# Fitting a minibinder to a SPOUT methyltransferase

This site on the SPOUT methyltransferase of Filifactor alocis poses a mixed chemical problem. Aromatic and aliphatic side chains lie beside acidic and basic ones, so a binder must cover greasy surface without stranding charges that would otherwise be solvated by water.

Target sequence: MNITIVEPKQKRNSFYQKAIEEYEKRLTRYVKLKKVHQLDKKWQNKEGCIVLKIETGTDTVSSEELAEKIAEYTVSGNSHLVFCLEEVAQKEAQEMVPLSFCSLPISKEMKSVLLREQLYRAYRILNHEPYHK

Starting minibinder, 71 residues: GLTLAEKYDRIFILAAEFLEKKGVSTDIVFDFANGGPKKARELLAYMRKIDPDFDDSEFEELIEEVEEEEQ

Computed backbone of the complex, before any changes:
Amino acid sequence: MNITIVEPKQKRNSFYQKAIEEYEKRLTRYVKLKKVHQLDKKWQNKEGCIVLKIETGTDTVSSEELAEKIAEYTVSGNSHLVFCLEEVAQKEAQEMVPLSFCSLPISKEMKSVLLREQLYRAYRILNHEPYHK
Amino acid sequence: GLTLAEKYDRIFILAAEFLEKKGVSTDIVFDFANGGPKKARELLAYMRKIDPDFDDSEFEELIEEVEEEEQ
């Protein structure tokens, strides 16, 4: 699986940066991971590529539900998942799959960490491995 | 004053710094991040178990503030 994270170009607190690096290191066991600061518009119309928009909302997805979604995408022949944290025009957002992990107004830095943590947890579930508490 | 997002950031940073100093995994901080003030209370209880004597006054004050904003 190829995963691309689209996120704003911004300075991060050293704590968040350290956490991001740790979860990215753990994720490399399961996926090829890329980080970019701009959404490539051709991904939205590319076969085998699913683009998801990370939003704050009340309809949150559990780690088990995220694992199920990833498994379903894989069985359907998708080899590239793009997770978009960057703000996009409403027209472009309409063509993305909405995804929310948290209903609270957490910072962009924390959203960046949380996405990676939730992906790591989902891949642990998919590989029948326990997640540390 | 701090925004709600800044208050949560401060809570998480304080907890992570505490856990690092004690040689304990910080994964639990991020597991609690999506649970709001109830989960922040659970995190405080966990930290108190590790070191009952740490100065938790700023941490508890921040939790009280986010609890009040959720009502």

The structures are predicted, and every effect on binding reflects how a model rated the interface, not a measurement.

The starting design meets the target with its first two helices. Each mutant is built on the current lead, the best design so far, and compared with it.

## Arginine in place of Asn34, leucine in place of Pro37

With both mutations, computed binding goes up sharply. In helix 2, Asn34 rested against the target's Cys102. Arg34 instead lies along target Leu114 and Gln118 and forms a salt bridge with Glu117, although it also approaches the positive Arg121. In helix 3, Pro37 had no steady contact, and Leu37 only grazes target Leu104.

Elsewhere, binder Tyr8 and Phe12 gain packing on target Pro105 and Ile106, while binder Asp27 loses its salt bridge to target Arg26. Arginine's long stem and charged tip plausibly suit this mixed surface, but the two mutations cannot be credited separately. Both pass into the new lead.

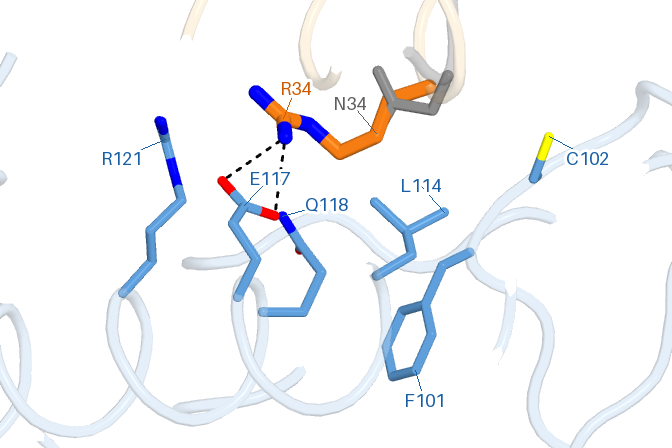
Arginine in place of Asn34, with the old side chain gray, the new one orange and target residues, including Cys102, Leu114, Glu117 and Arg121, blue. These views use one predicted model apiece and draw its polar contacts as dashes; the description keeps to bonds found in a majority of the models.

## Glutamate in place of Leu37

This mutant is strongly disfavored by the calculation. Either side chain merely brushes target Leu104, but binder Thr26 and Asp27 lose their packing on target Phe15 and Lys133. A carboxylate may be unwelcome beside a greasy leucine, though so faint a contact hardly explains the size of the drop. Leu37 stays.

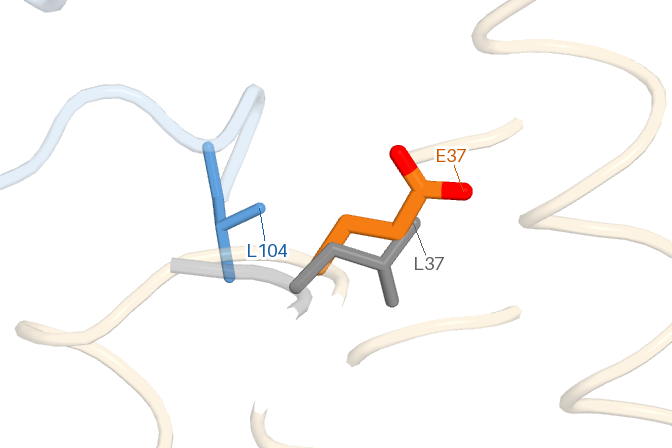
Glutamate in place of Leu37, beside target Leu104.

## Glycine in place of Ala16

Computed binding goes up. Ala16, in helix 1, packed against target Phe15, which glycine scarcely reaches, and binder Asp31 now sits near the like charge of target Glu117. Neither change explains a gain. Removing the methyl group might give the ring room to settle, but that is conjecture. Gly16 joins the current lead.

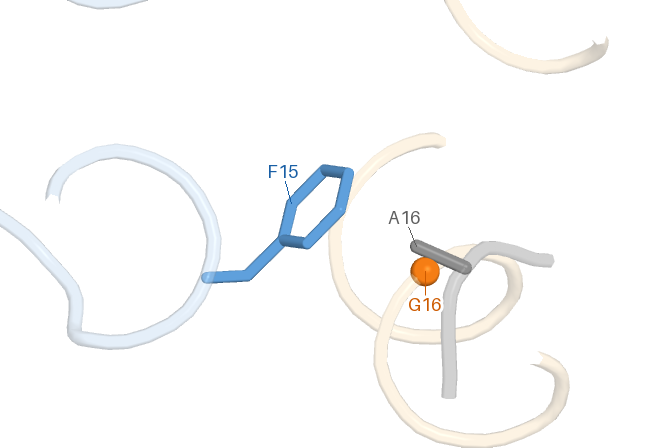
Glycine in place of Ala16, next to target Phe15.

## Glutamate in place of Asp53

The calculation is indifferent to this mutation. Neither residue makes steady contact with the target from this loop, and the charge is conserved. The current lead keeps Asp53.

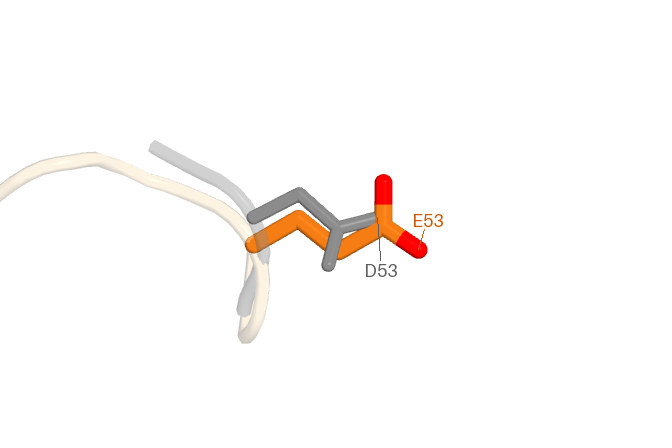
Glutamate in place of Asp53, with no target residue close enough to draw.

## Arginine in place of Glu20

Computed binding holds steady. In the current lead, Glu20 of helix 1 only skims target Phe15 and Lys18. Arginine packs against both and forms a salt bridge with target Glu22. Exposed ion pairs often earn little because water competes for them, which may be the case here. The mutation is dropped.

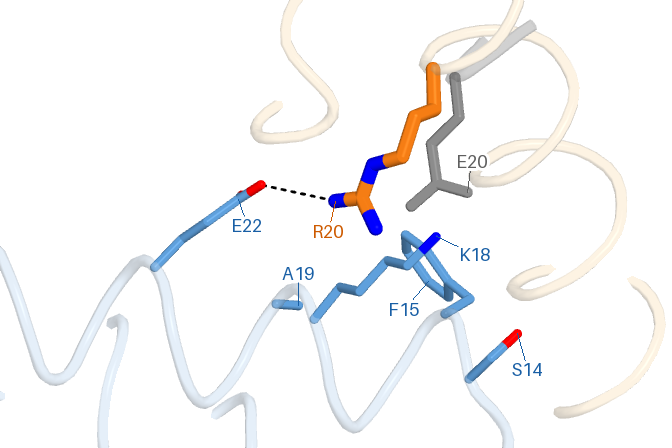
Arginine in place of Glu20, near target Phe15, Lys18 and Glu22.

## Isoleucine in place of Phe12

This time computed binding goes down. From helix 1, Phe12 packed on the target's Tyr16, Ile106 and Met110. Isoleucine keeps Tyr16 and Met110 but trades Ile106 for Phe15, on which binder Glu20 now also rests. The broad, flat ring probably fills this hydrophobic space better than a shorter, branched side chain. Phe12 is retained.

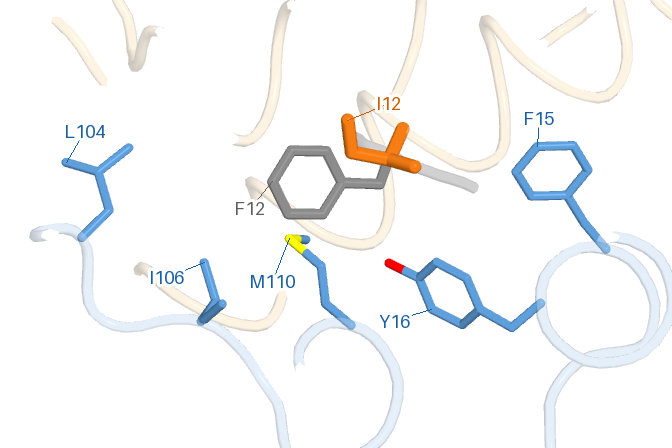
Isoleucine in place of Phe12, among target Phe15, Tyr16, Ile106 and Met110.

## Serine in place of Asp9

The calculation strongly disfavors this mutant. Asp9, in helix 1, hydrogen-bonded to target Tyr16 and Ser107 and also packed against the tyrosine. Serine still hydrogen-bonds to Tyr16, now through the backbone as well, but gives up that packing and the link to Ser107. Binder Phe12 also slips off target Ile106.

A branched carboxylate can bridge partners that a short hydroxyl cannot, and this seems to outweigh aspartate's closeness to the negative target Glu109. Asp9 remains.

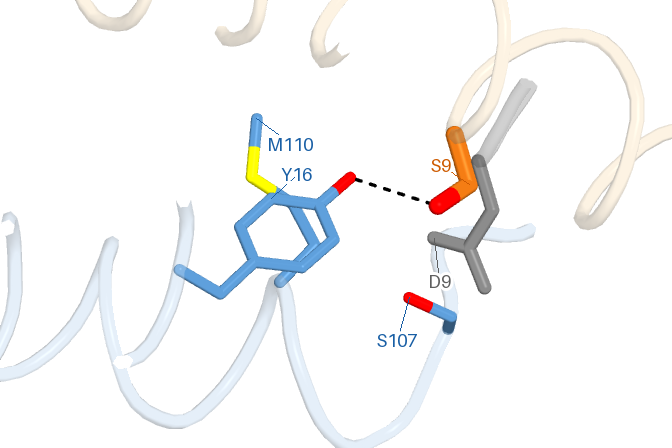
Serine in place of Asp9, with target Tyr16, Ser107 and Met110.

## Tyrosine in place of Arg34, arginine in place of Gly36

Computed binding falls steeply for this pair. Tyr34 leaves target Leu114, Glu117 and Arg121, packs on Ser62, Phe101 and Gln118, and hydrogen-bonds to Gln118 and the backbone of Val61 and Ser63. Loop residue 36, which as glycine hardly met target Leu104, takes over the salt bridge to Glu117 and presses against the like-charged Arg121.

The salt bridge survives and new contacts appear, so merely having them is not enough. Lost packing on Leu114, charge repulsion or the loss of a flexible glycine could each contribute, and neither mutation can be blamed alone. Both are discarded.

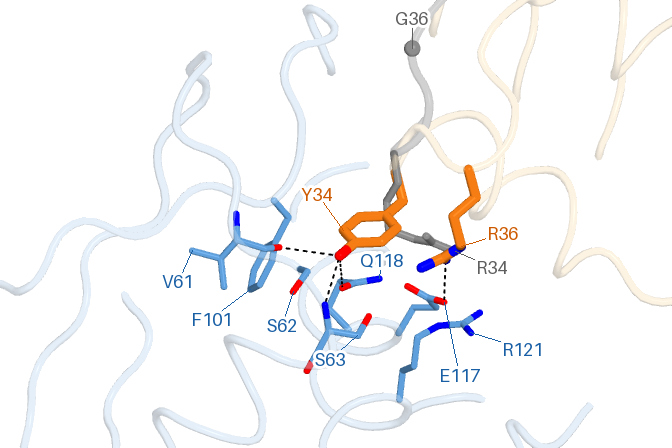
Tyrosine in place of Arg34 and arginine in place of Gly36, with target Val61, Ser63, Phe101, Glu117, Gln118 and Arg121.

## Asparagine in place of Asp31

Computed binding is essentially unchanged. Asp31, in helix 2, formed a salt bridge with target Arg121 while lying near the negative Glu117. Neutral asparagine only grazes them. Attraction and repulsion disappear together and may roughly cancel. The current lead keeps its aspartate.

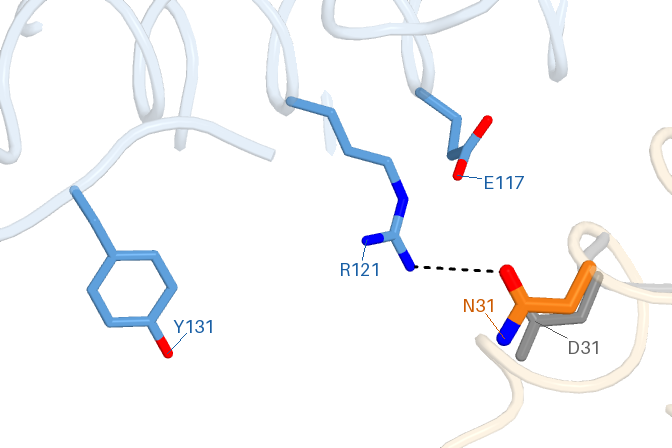
Asparagine in place of Asp31, near target Glu117 and Arg121.

## Isoleucine in place of Ala40

This mutation is favored by the calculation. Ala40, in helix 3, had no steady contact, whereas isoleucine reaches target Leu104 and packs against it. Binder Ala5 also gains contact with target Ser107, while binder Phe12 and Val29 lose theirs with target Ile106 and Phe15. Covering the leucine with another aliphatic side chain is the likely benefit. Ile40 is carried forward.

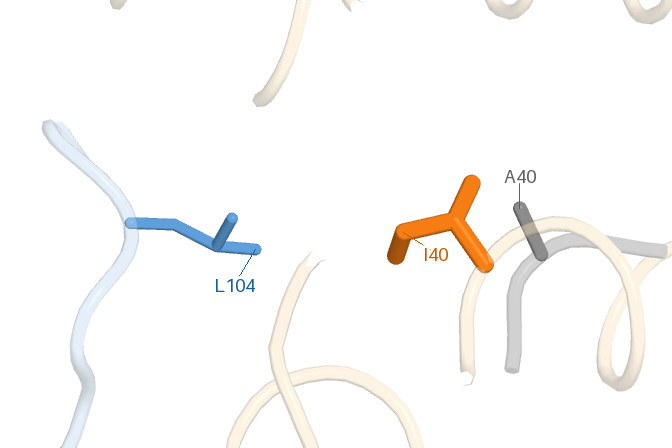
Isoleucine in place of Ala40, beside target Leu104.

## Alanine in place of Phe30

Here computed binding goes down. The ring of Phe30 extended from helix 2 into a largely hydrophobic patch formed by target Phe15, Ala19, Tyr23, Met110, Val113, Leu114 and Glu117. Alanine holds only Glu117, on which binder Arg34 now also packs. A methyl group presumably leaves most of the patch unfilled, and Phe30 stays.

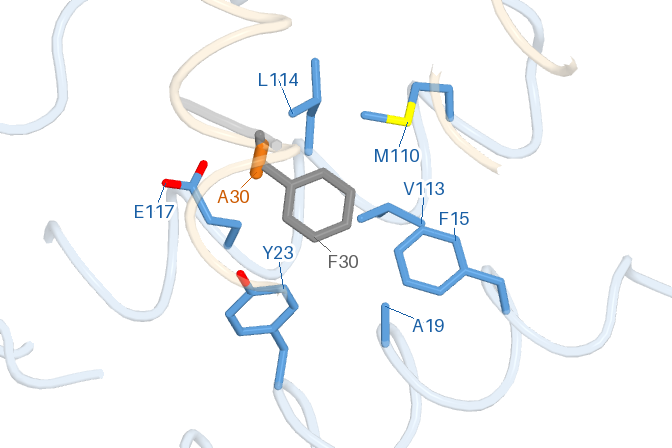
Alanine in place of Phe30, amid target residues including Phe15, Tyr23, Met110, Val113 and Leu114.

## Glycine in place of Lys38

The calculation registers no real difference. This helix 3 position has no steady target contact with either residue, so the lysine appears to add little to the interface. The current lead is unchanged.

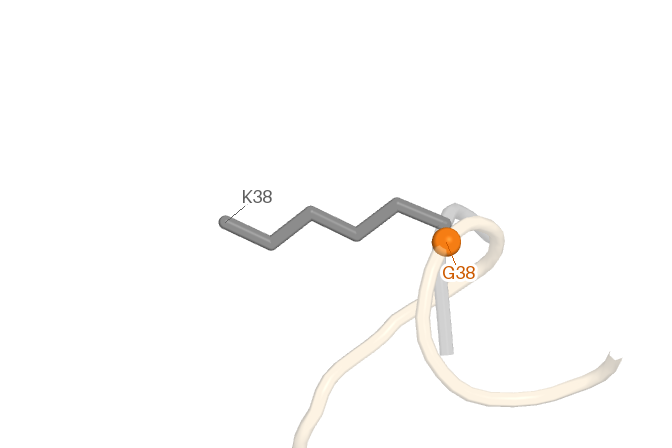
Glycine in place of Lys38, with no target residue near enough to show.

## Alanine in place of Gly35

Computed binding stays about level. Neither residue engages the target steadily from this spot in helix 2. Binder Phe12 picks up target Leu104 and binder Ala5 lets go of target Ser107, with no evident net effect. Gly35 is kept.

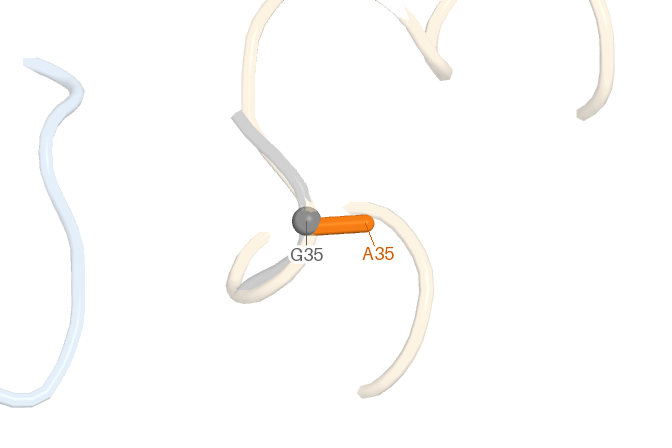
Alanine in place of Gly35, with no target residue within drawing range.

## Alanine in place of Leu4

This mutant is neither favored nor disfavored. Leu4, early in helix 1, packed on target Pro105, which alanine only brushes. The contact seems peripheral, unlike the packing of binder Phe30. The current lead retains Leu4.

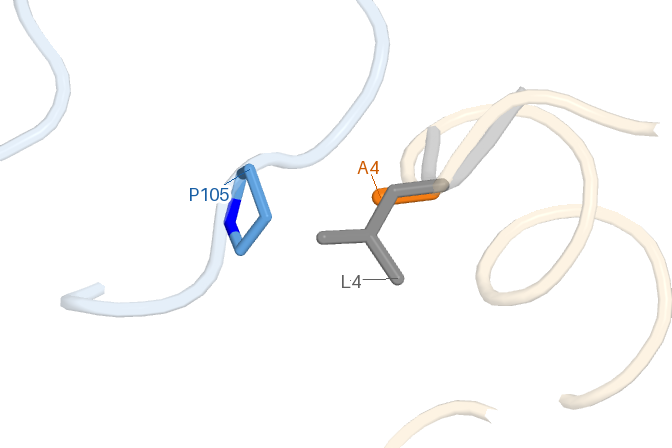
Alanine in place of Leu4, next to target Pro105.

## Alanine in place of Val24, glutamate in place of Asp31

Together these leave computed binding about where it was. Loop position 24 has no steady target contact before or after. Glu31 preserves the salt bridge to target Arg121 and escapes the like charge of Glu117, on which binder Arg34 now packs. That tidier arrangement brings no gain in this pairing, and the contacts do not say why. Neither mutation is adopted.

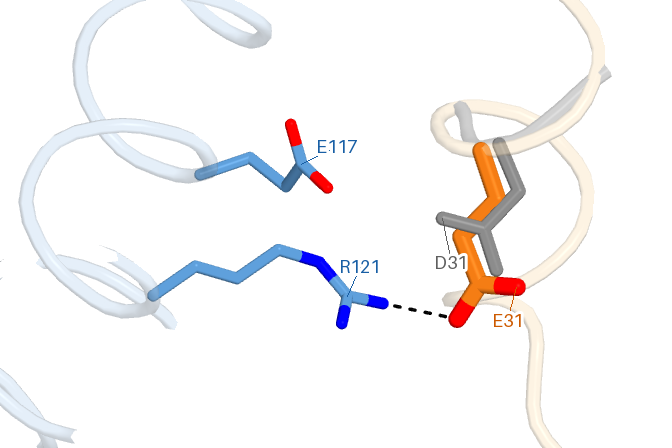
Glutamate in place of Asp31, near target Glu117 and Arg121.

## Glutamate in place of Asp53, alongside Ile40

Repeated on the lead that now carries Ile40, this mutation again makes no appreciable difference to computed binding. The loop residue still lacks steady contact with the target, and Asp53 stays.

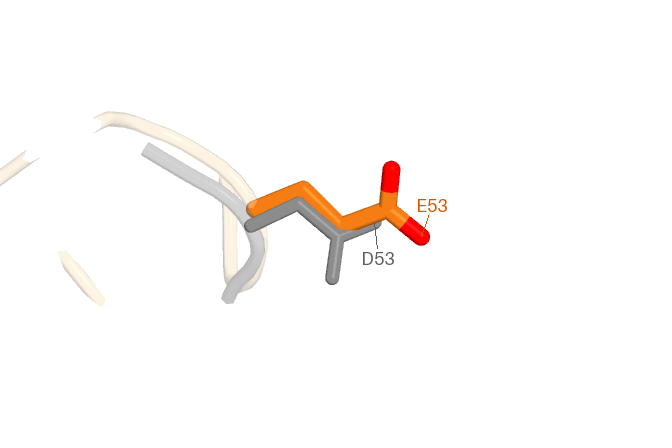
Glutamate in place of Asp53, with no target residue close enough to appear.

## What this target wants from a binder

The best design carries Gly16, Arg34, Leu37 and Ile40. Its interface is predicted with confidence, and its computed binding is far above that of the start.

Final sequence: GLTLAEKYDRIFILAGEFLEKKGVSTDIVFDFARGGLKKIRELLAYMRKIDPDFDDSEFEELIEEVEEEEQ

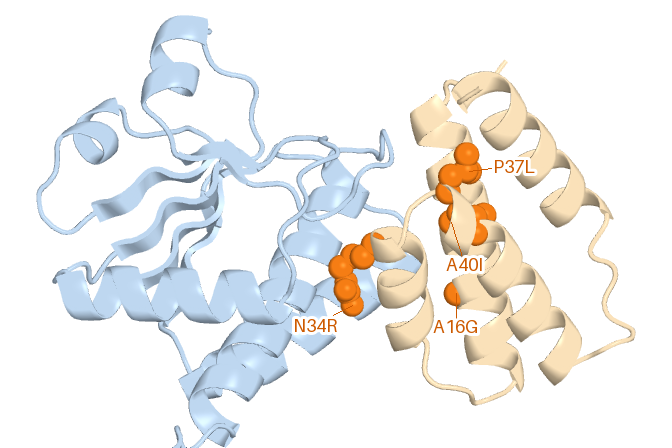
The final complex, with the target pale blue, the binder pale orange and side chains that differ from the start as orange spheres.

The predictions favor phenylalanine at binder position 30, filling the patch around target Tyr23, Met110 and Leu114, and at position 12, against Met110. They favor aspartate at position 9, bridging target Tyr16 and Ser107, and a sizeable aliphatic side chain at position 40, covering target Leu104. Arginine at position 34, paired with target Glu117, and leucine at position 37 are favored as a combination. Glycine is preferred to alanine at position 16, for unclear reasons.

The calculations argue against shrinking binder Asp9, Phe12 or Phe30, placing glutamate at position 37, or combining Tyr34 with Arg36. The mutations tried at binder positions 4, 20, 24, 31, 35, 38 and 53 make little predicted difference, even when they add or remove a salt bridge.